# Shaping a Helical Minibinder Against TcsR

The starting design was a 69-residue minibinder that laid two helices against a mostly helical surface of TcsR, an RNA polymerase sigma factor from Paraclostridium sordellii. All structures here were computed, so every effect on binding is a prediction rather than a measurement.

Target sequence: MSNLYESIRKYKCGYIEEILNILDMFDPLLNKFQRNSCYEDMKSELSLFMFNLIDNFPLEKDCFKEDKFIINYIYKALKNKFIQVNKLHQKIKSCESNIDIVALNNCDYSNLLSFVIFEDIIKDLTQNEKNIIRKIYLDRLRESEISRELNISRQAVNKTHLRALEKLKKLIN

Starting binder: SKLERQMALATRLIAASIRKINATINGEEGPMTEEEKIEEVEILTPILTKNIQILAIVEPRYAEELANQ

Predicted structure:
Amino acid sequence: MSNLYESIRKYKCGYIEEILNILDMFDPLLNKFQRNSCYEDMKSELSLFMFNLIDNFPLEKDCFKEDKFIINYIYKALKNKFIQVNKLHQKIKSCESNIDIVALNNCDYSNLLSFVIFEDIIKDLTQNEKNIIRKIYLDRLRESEISRELNISRQAVNKTHLRALEKLKKLIN
Amino acid sequence: SKLERQMALATRLIAASIRKINATINGEEGPMTEEEKIEEVEILTPILTKNIQILAIVEPRYAEELANQ
Repeated sequence: MSNLYESIRKYKCGYIEEILNILDMFDPLLNKFQRNSCYEDMKSELSLFMFNLIDNFPLEKDCFKEDKFIINYIYKALKNKFIQVNKLHQKIKSCESNIDIVALNNCDYSNLLSFVIFEDIIKDLTQNEKNIIRKIYLDRLRESEISRELNISRQAVNKTHLRALEKLKKLIN
Repeated sequence: SKLERQMALATRLIAASIRKINATINGEEGPMTEEEKIEEVEILTPILTKNIQILAIVEPRYAEELANQ
């Protein structure tokens, strides 16, 4: 990987695994923040923040055609987030990892094994929970779109989604 | 290996996504109205979805790497 601008462009164009390459470029910095932190999951928290930062990255600005300006922008944002998160967690240390892997496929018609794994993972959810999980992850609908499609409140969609995720978290653990 | 790091990274992103959604709903992110909580979850949900999808992409590659060892 030689061009950060191009990596971000690829990610925004749908090559979603490219975020791993972008995060890998910042891995030494993220490790440094983790070592200087009282929060066990600091690196993961900053990685999630960086994910959101890249999703909203204003790539159309001409200054970002040079990687040095992208790097500085990301560095400053990460540093500020590190300070915020570190202060929040100074009193609390947690060494527990509560999340196991949830296998989810790009719902390609030709990938039946991944679909079978997905359906097995969600098998114990209620029908309403399954419907919402499929619409979010397979149909890639936003909760507002699901709310309109099913003619239920956004709050109902959100609560059902969160219940489903909590059940999936327990099954994976 | 590179695939091991990618698996670990994707797993941490999933964990962080779920933890932040739960913290938002439980009010641990400060005072928020119900509408603000919904909006925050709506922002976080695509991130969680993409992290799960990334893991689904990377996991088969890692499994094949192990089988070839």

On binder helix 1, Q6, L9, L13 and A16 covered a leucine-rich patch (target L20, L23 and L48), flanked by salt bridges from R5 to target D24 and from R19 to target D41. On helix 2, I47, I54 and I57 lay across target F51 and I16, while K50 paired with target D55. Each mutant was compared with the parent, the best design up to that point.

## The hydrophobic face and its margins

The first mutant combined L9V, A15N and E42D. Only L9 had steady partners, target L20 and L23. Predicted affinity hardly changed, and the parent was kept. In a shifted pose, N15 reached target R140 and V9 retained both leucines, suggesting that a shorter aliphatic side chain could serve.

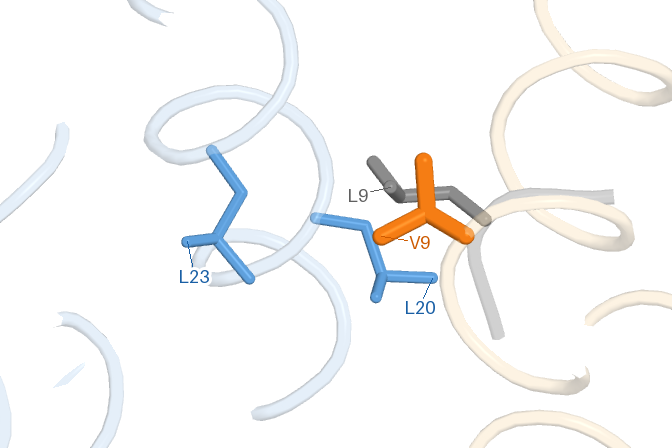
L9V beside target L20 and L23, with the old side chain gray, the new one orange and target residues blue. Here and below, any dashes link polar atoms that lie close in one sampled model; the discussion ignores those that don't recur across predictions.

I57K put a charge where isoleucine had rested against target I16 and E17. It ranked level with the parent and was set aside. The binder shifted and K57 formed a salt bridge with target E17, perhaps offsetting the lost packing.

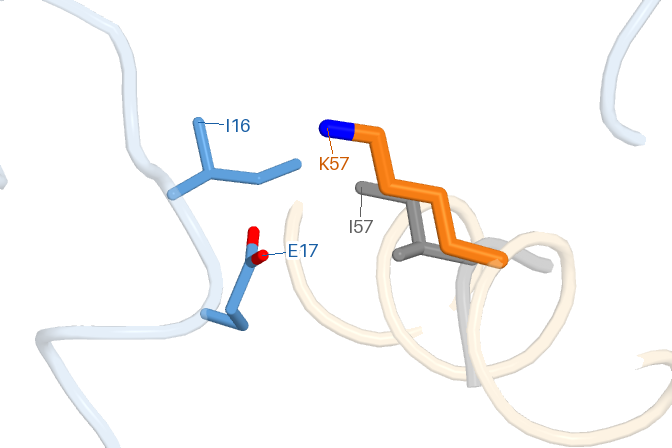
I57K with target I16 and E17.

Q6M replaced a glutamine that lay against target L20. This mutant ranked lower. It could not be placed reliably on the target, so no contacts explained the decline.

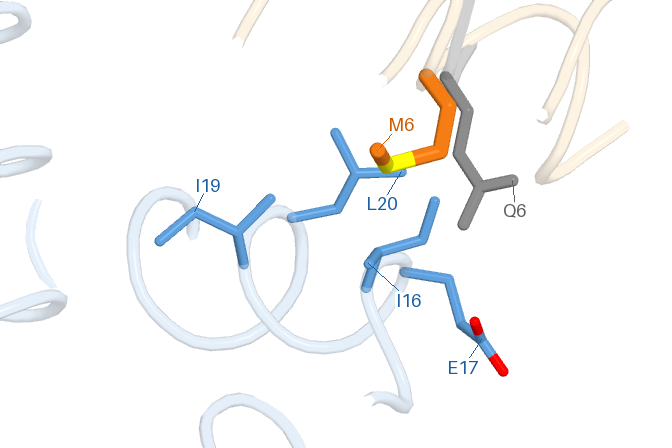
Q6M near target I16, E17, I19 and L20.

I25L altered a helix 1 residue with no consistent partner. The ranking held steady, and the parent stayed. As the binder moved, L25 met target S110 and L113, but R5 lost its salt bridge to target D24, possibly an even trade.

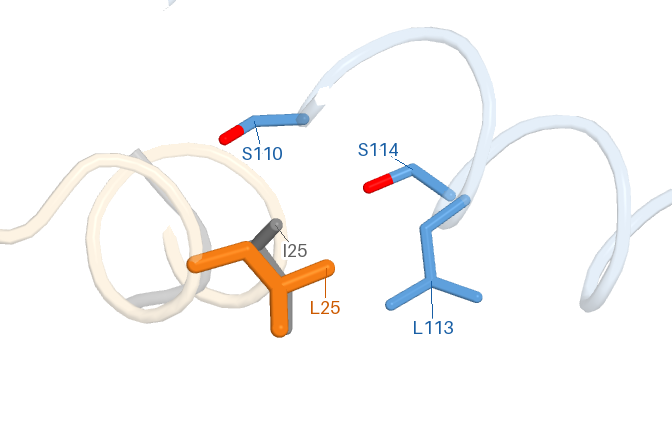
I25L with target S110, L113 and S114.

Q6L offered target L20 a leucine in place of the glutamine. By the model, this mutant was less likely to bind. Its pose was too uncertain to show why.

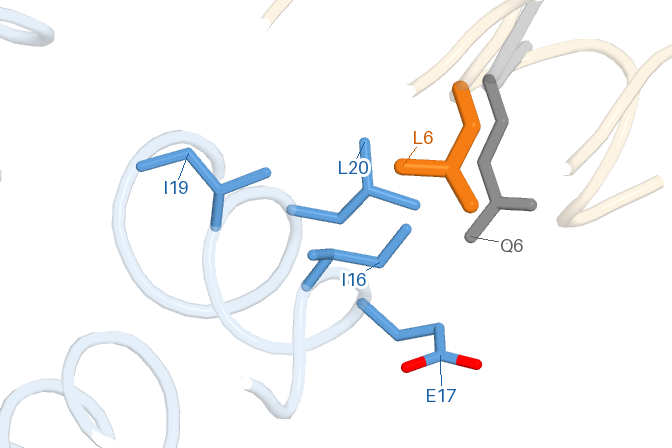
Q6L near target I16, E17, I19 and L20.

E42H, I54F and A56L all fell on helix 2. E42 and A56 lacked steady contacts, whereas I54 nestled among target I16, E17, L20 and F51. Predicted affinity fell, and no dependable pose emerged. Phenylalanine may have crowded that site, although its effect was not isolated.

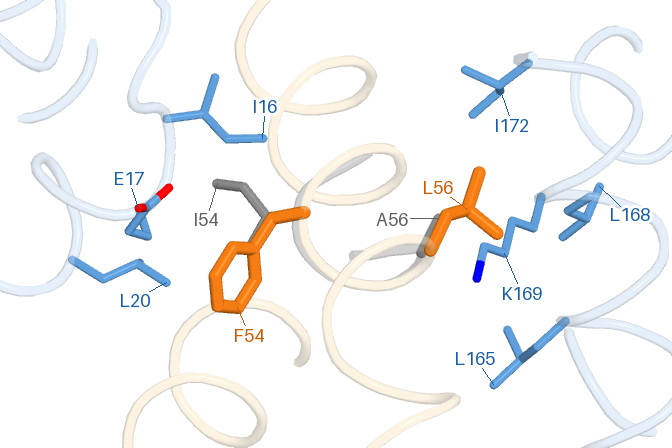
I54F and A56L with target residues including I16, E17, L20 and L168.

N22W placed a large ring at a disengaged helix 1 position. It ranked about the same and was not retained. In an altered pose, W22 lay against target S110, L113, S114 and I117, while R19 parted from target D41. The new surface apparently only compensated for losses elsewhere.

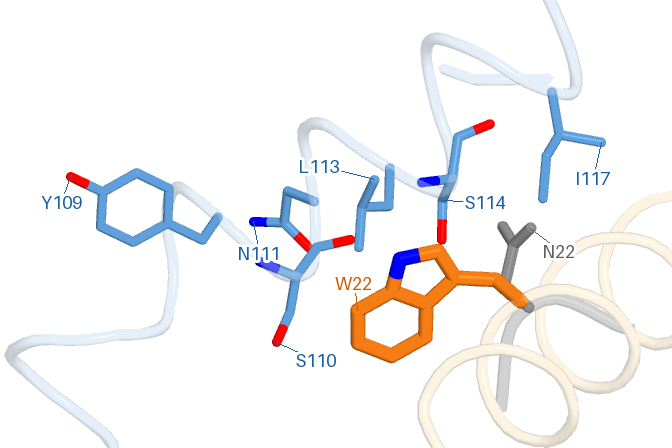
N22W with target S110, L113, S114 and I117.

## Around target F51, N52 and L20

N51S shortened a helix 2 residue that had only grazed target L48 and F51. The mutant ranked far higher and became the parent. Binder S51 still just brushed target F51, but I43 now met target N52. The smaller side chain may have let the helix seat more comfortably, though the contacts alone hardly explained so large a gain.

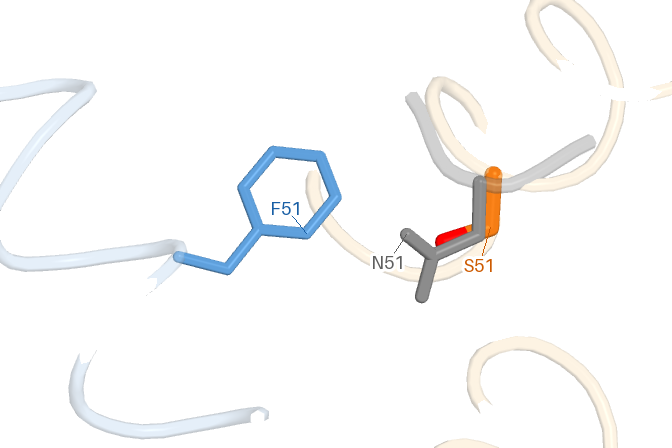
Binder N51S beside target F51.

Q6M was next combined with P46N and L48K. In this parent, Q6 touched target L20 and hydrogen-bonded to target N21, while P46 and L48 had no regular target partners. Predicted affinity rose sharply, and all three mutations were carried forward. The pose shifted, M6 lay against target E17 and L20, N46 hydrogen-bonded to target D55, and K48 remained free. Removing proline may also have steadied helix 2. No single mutation could be credited, particularly as Q6M alone had ranked lower in the starting design.

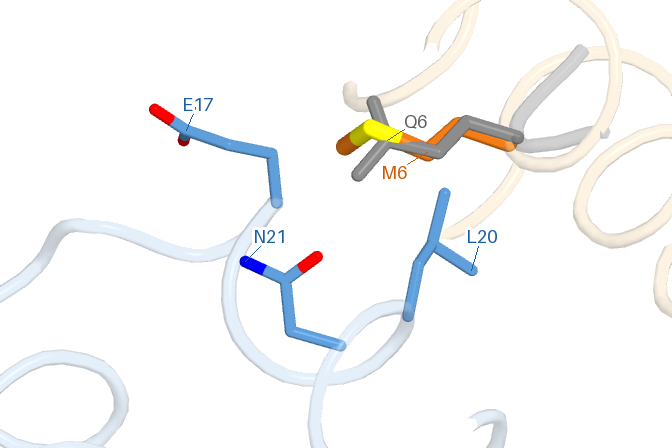
Q6M with target E17, L20 and N21.

P60A removed another helix 2 proline, one without lasting target contact. It ranked higher and was adopted. A60 stayed off the interface, but R61 gained packing with target E17, I54 with target F51, and A10 with target L20. Alanine favors helices, so the benefit probably came through the backbone.

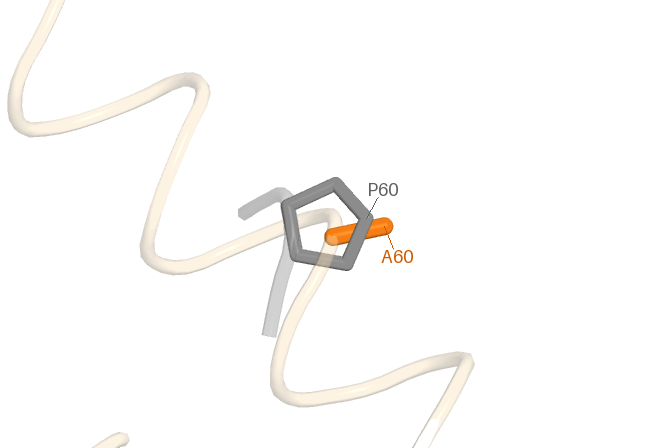
P60A, with no target residue close enough to draw.

I43T made the residue facing target N52 smaller and more polar. The model judged binding about equally likely, so isoleucine stayed. T43 kept the same partner, suggesting that either beta-branched side chain sufficed.

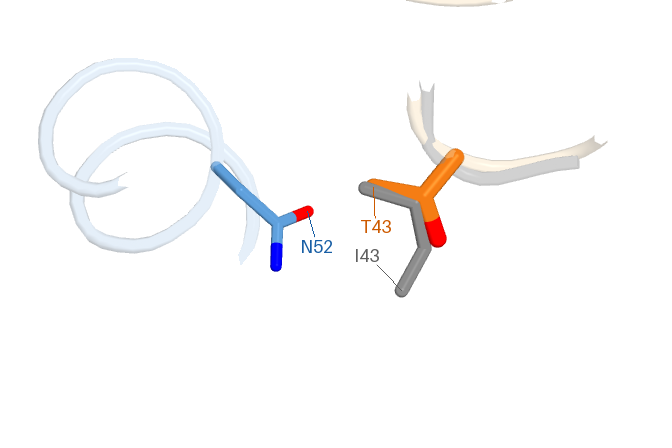
I43T beside target N52.

M6I introduced branching where methionine had leaned on target L20. Predicted affinity was lower. I6 touched target L20 and D24, but A10 lost target L20 and L13 lost target L23. The stiffer side chain may have disturbed packing further along helix 1.

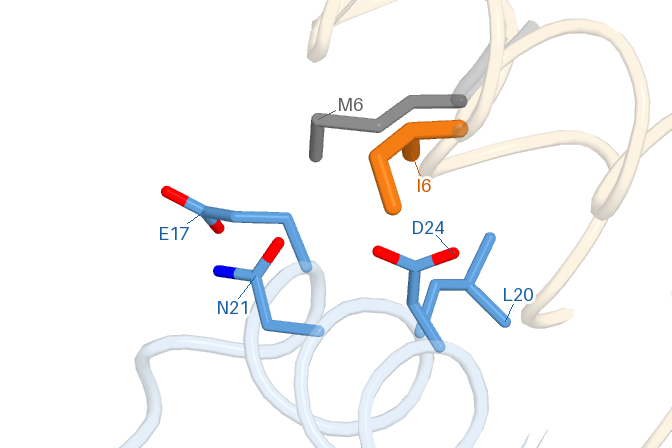
M6I with target E17, L20, N21 and D24.

## The connecting loop and its flanking helices

A10F, E29W and L44I came together. A10 had touched target L20, loop residue E29 sat near the similarly charged target E45, and L44 skimmed target L48. The mutant ranked far lower. The binder moved, with F10 against target I19 and F51, W29 against target Y39, E45, V85 and H89, and I44 disengaged. L9 and L13 lost contacts with the leucine patch, so added bulk plausibly displaced helix 1, though no one mutation could be blamed.

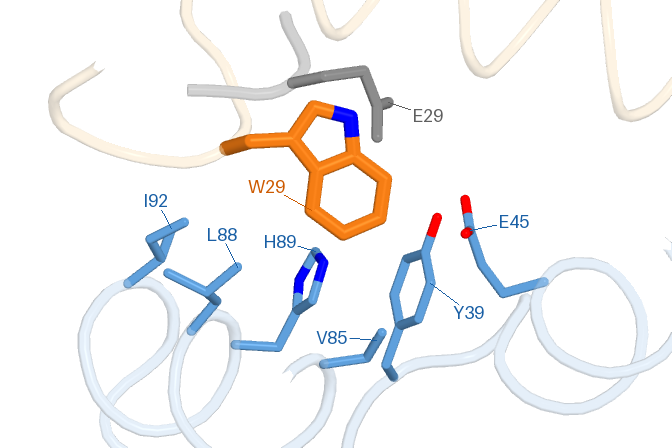
E29W among target Y39, E45, V85 and H89.

E29D shortened the acidic side chain near target E45. Predicted affinity was essentially unchanged, and the parent remained. D29 drew clear of that charge and only brushed target L88, which suggested that the repulsion had cost little.

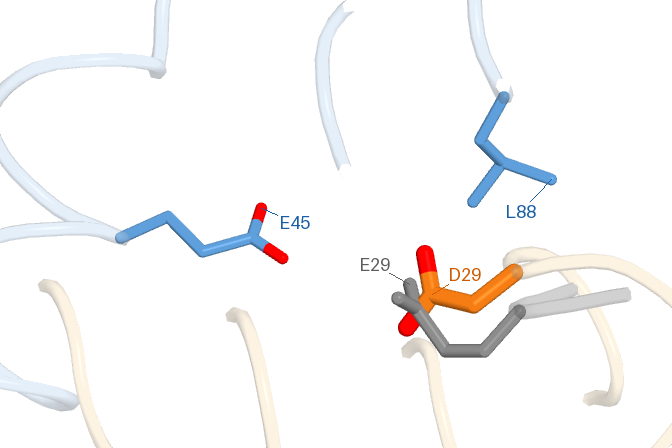
E29D with target E45 and L88.

Another mutant joined E29L, I47F and R61Y. E29 had neighbored target E45, I47 rested on target L48 and F51, and R61 formed a salt bridge with target E17. Binding became far less likely, by the model. L29 found no steady partner, F47 met target F51 and N52, and Y61 held target E17 through packing and a hydrogen bond. Nearby, I43 lost target N52 and N46 lost target D55. Crowding by the F47 ring, the missing salt bridge, or both could have contributed.

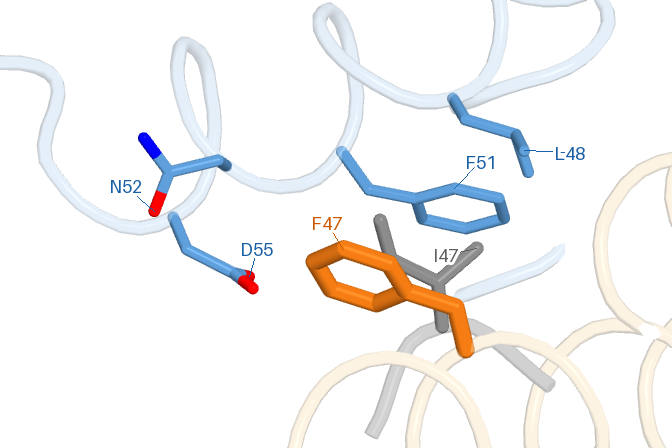
I47F with target L48, F51, N52 and D55.

G30W, I43Y and N46H enlarged residues that had, respectively, grazed target L88, touched target N52 and hydrogen-bonded to target D55. The combination ranked lower. All three partners were retained, and Y43 added hydrogen bonding to the target backbone at L48 and F49. The contacts did not clearly explain the decline, though losing glycine may have strained the loop.

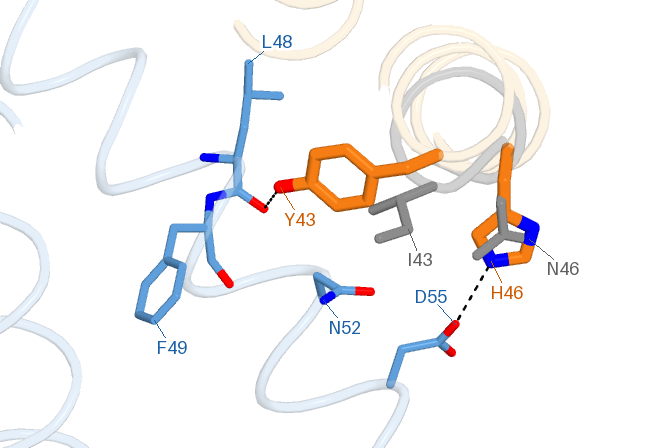
I43Y and N46H with target L48, F49, N52 and D55.

S17A, I52K and V58L changed peripheral positions: S17 lightly touched target L48, I52 had no steady partner, and V58 skirted target E17 and L20. The ranking barely moved, and none was kept. The replacements remained equally peripheral, which probably explained the tolerance.

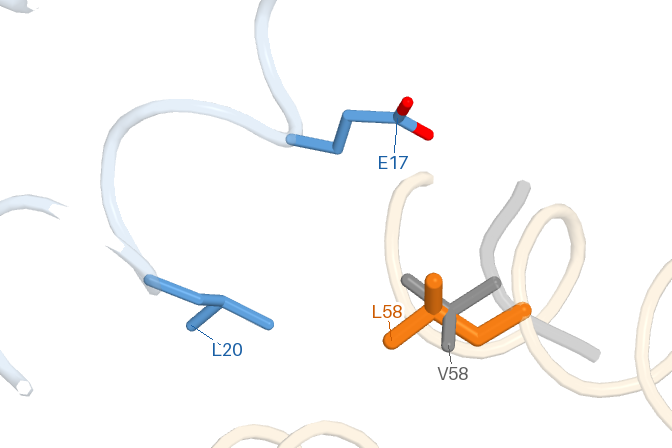
V58L near target E17 and L20.

L9M, A16K and N46K altered L9 against target L20 and L23, A16 against target L48, and N46 at target D55. Predicted affinity dropped. K16 and K46 formed salt bridges with target D41 and D55, respectively, and M9 extended to target D24. However, A10 lost target L20 and L13 lost target L23, so the new charge pairs may not have repaid the disrupted packing.

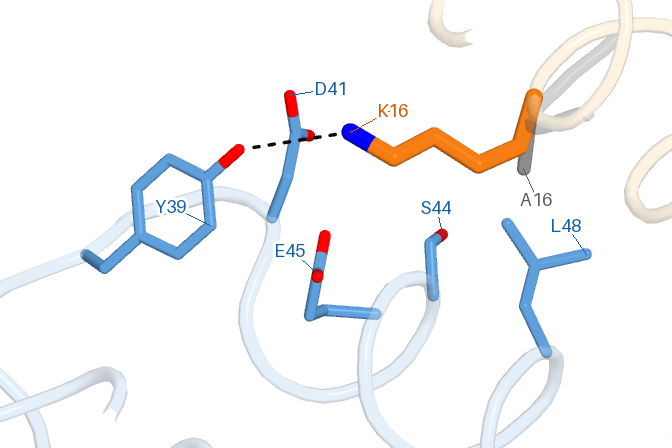
A16K with target Y39, D41, S44, E45 and L48.

## The whole interface

The best design carried Q6M, P46N, L48K, N51S and P60A. It ranked far higher than the start, and its interface was predicted with confidence.

Final binder: SKLERMMALATRLIAASIRKINATINGEEGPMTEEEKIEEVEILTNIKTKSIQILAIVEARYAEELANQ

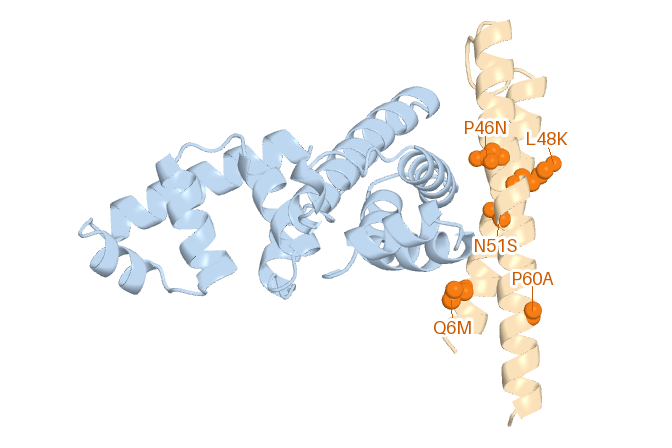
The final complex, with the target pale blue, the binder pale orange and side chains that differ from the start as orange spheres.

The predictions favored a binder that covered target I16, L20, L23, L48 and F51 with nonaromatic hydrophobic side chains: M6, L9, L13, I47, I54 and I57, accompanied by small residues at binder positions 10, 16 and 51. Methionine at position 6 appeared to depend on its context. Around this core, binder R5, R19, K20, K50 and R61 matched target D24, D41, E45, D55 and E17, respectively, and N46 supplied a hydrogen bond to target D55.

The predictions also favored avoiding proline at binder position 60, and possibly 46, as well as isoleucine at 6. Aromatic residues at 10, 43, 47 and 54 appeared only in lower-ranked mutants, though always alongside other mutations. Overall, the models preferred closely seated helices to extra bulk or additional contacts at the margins.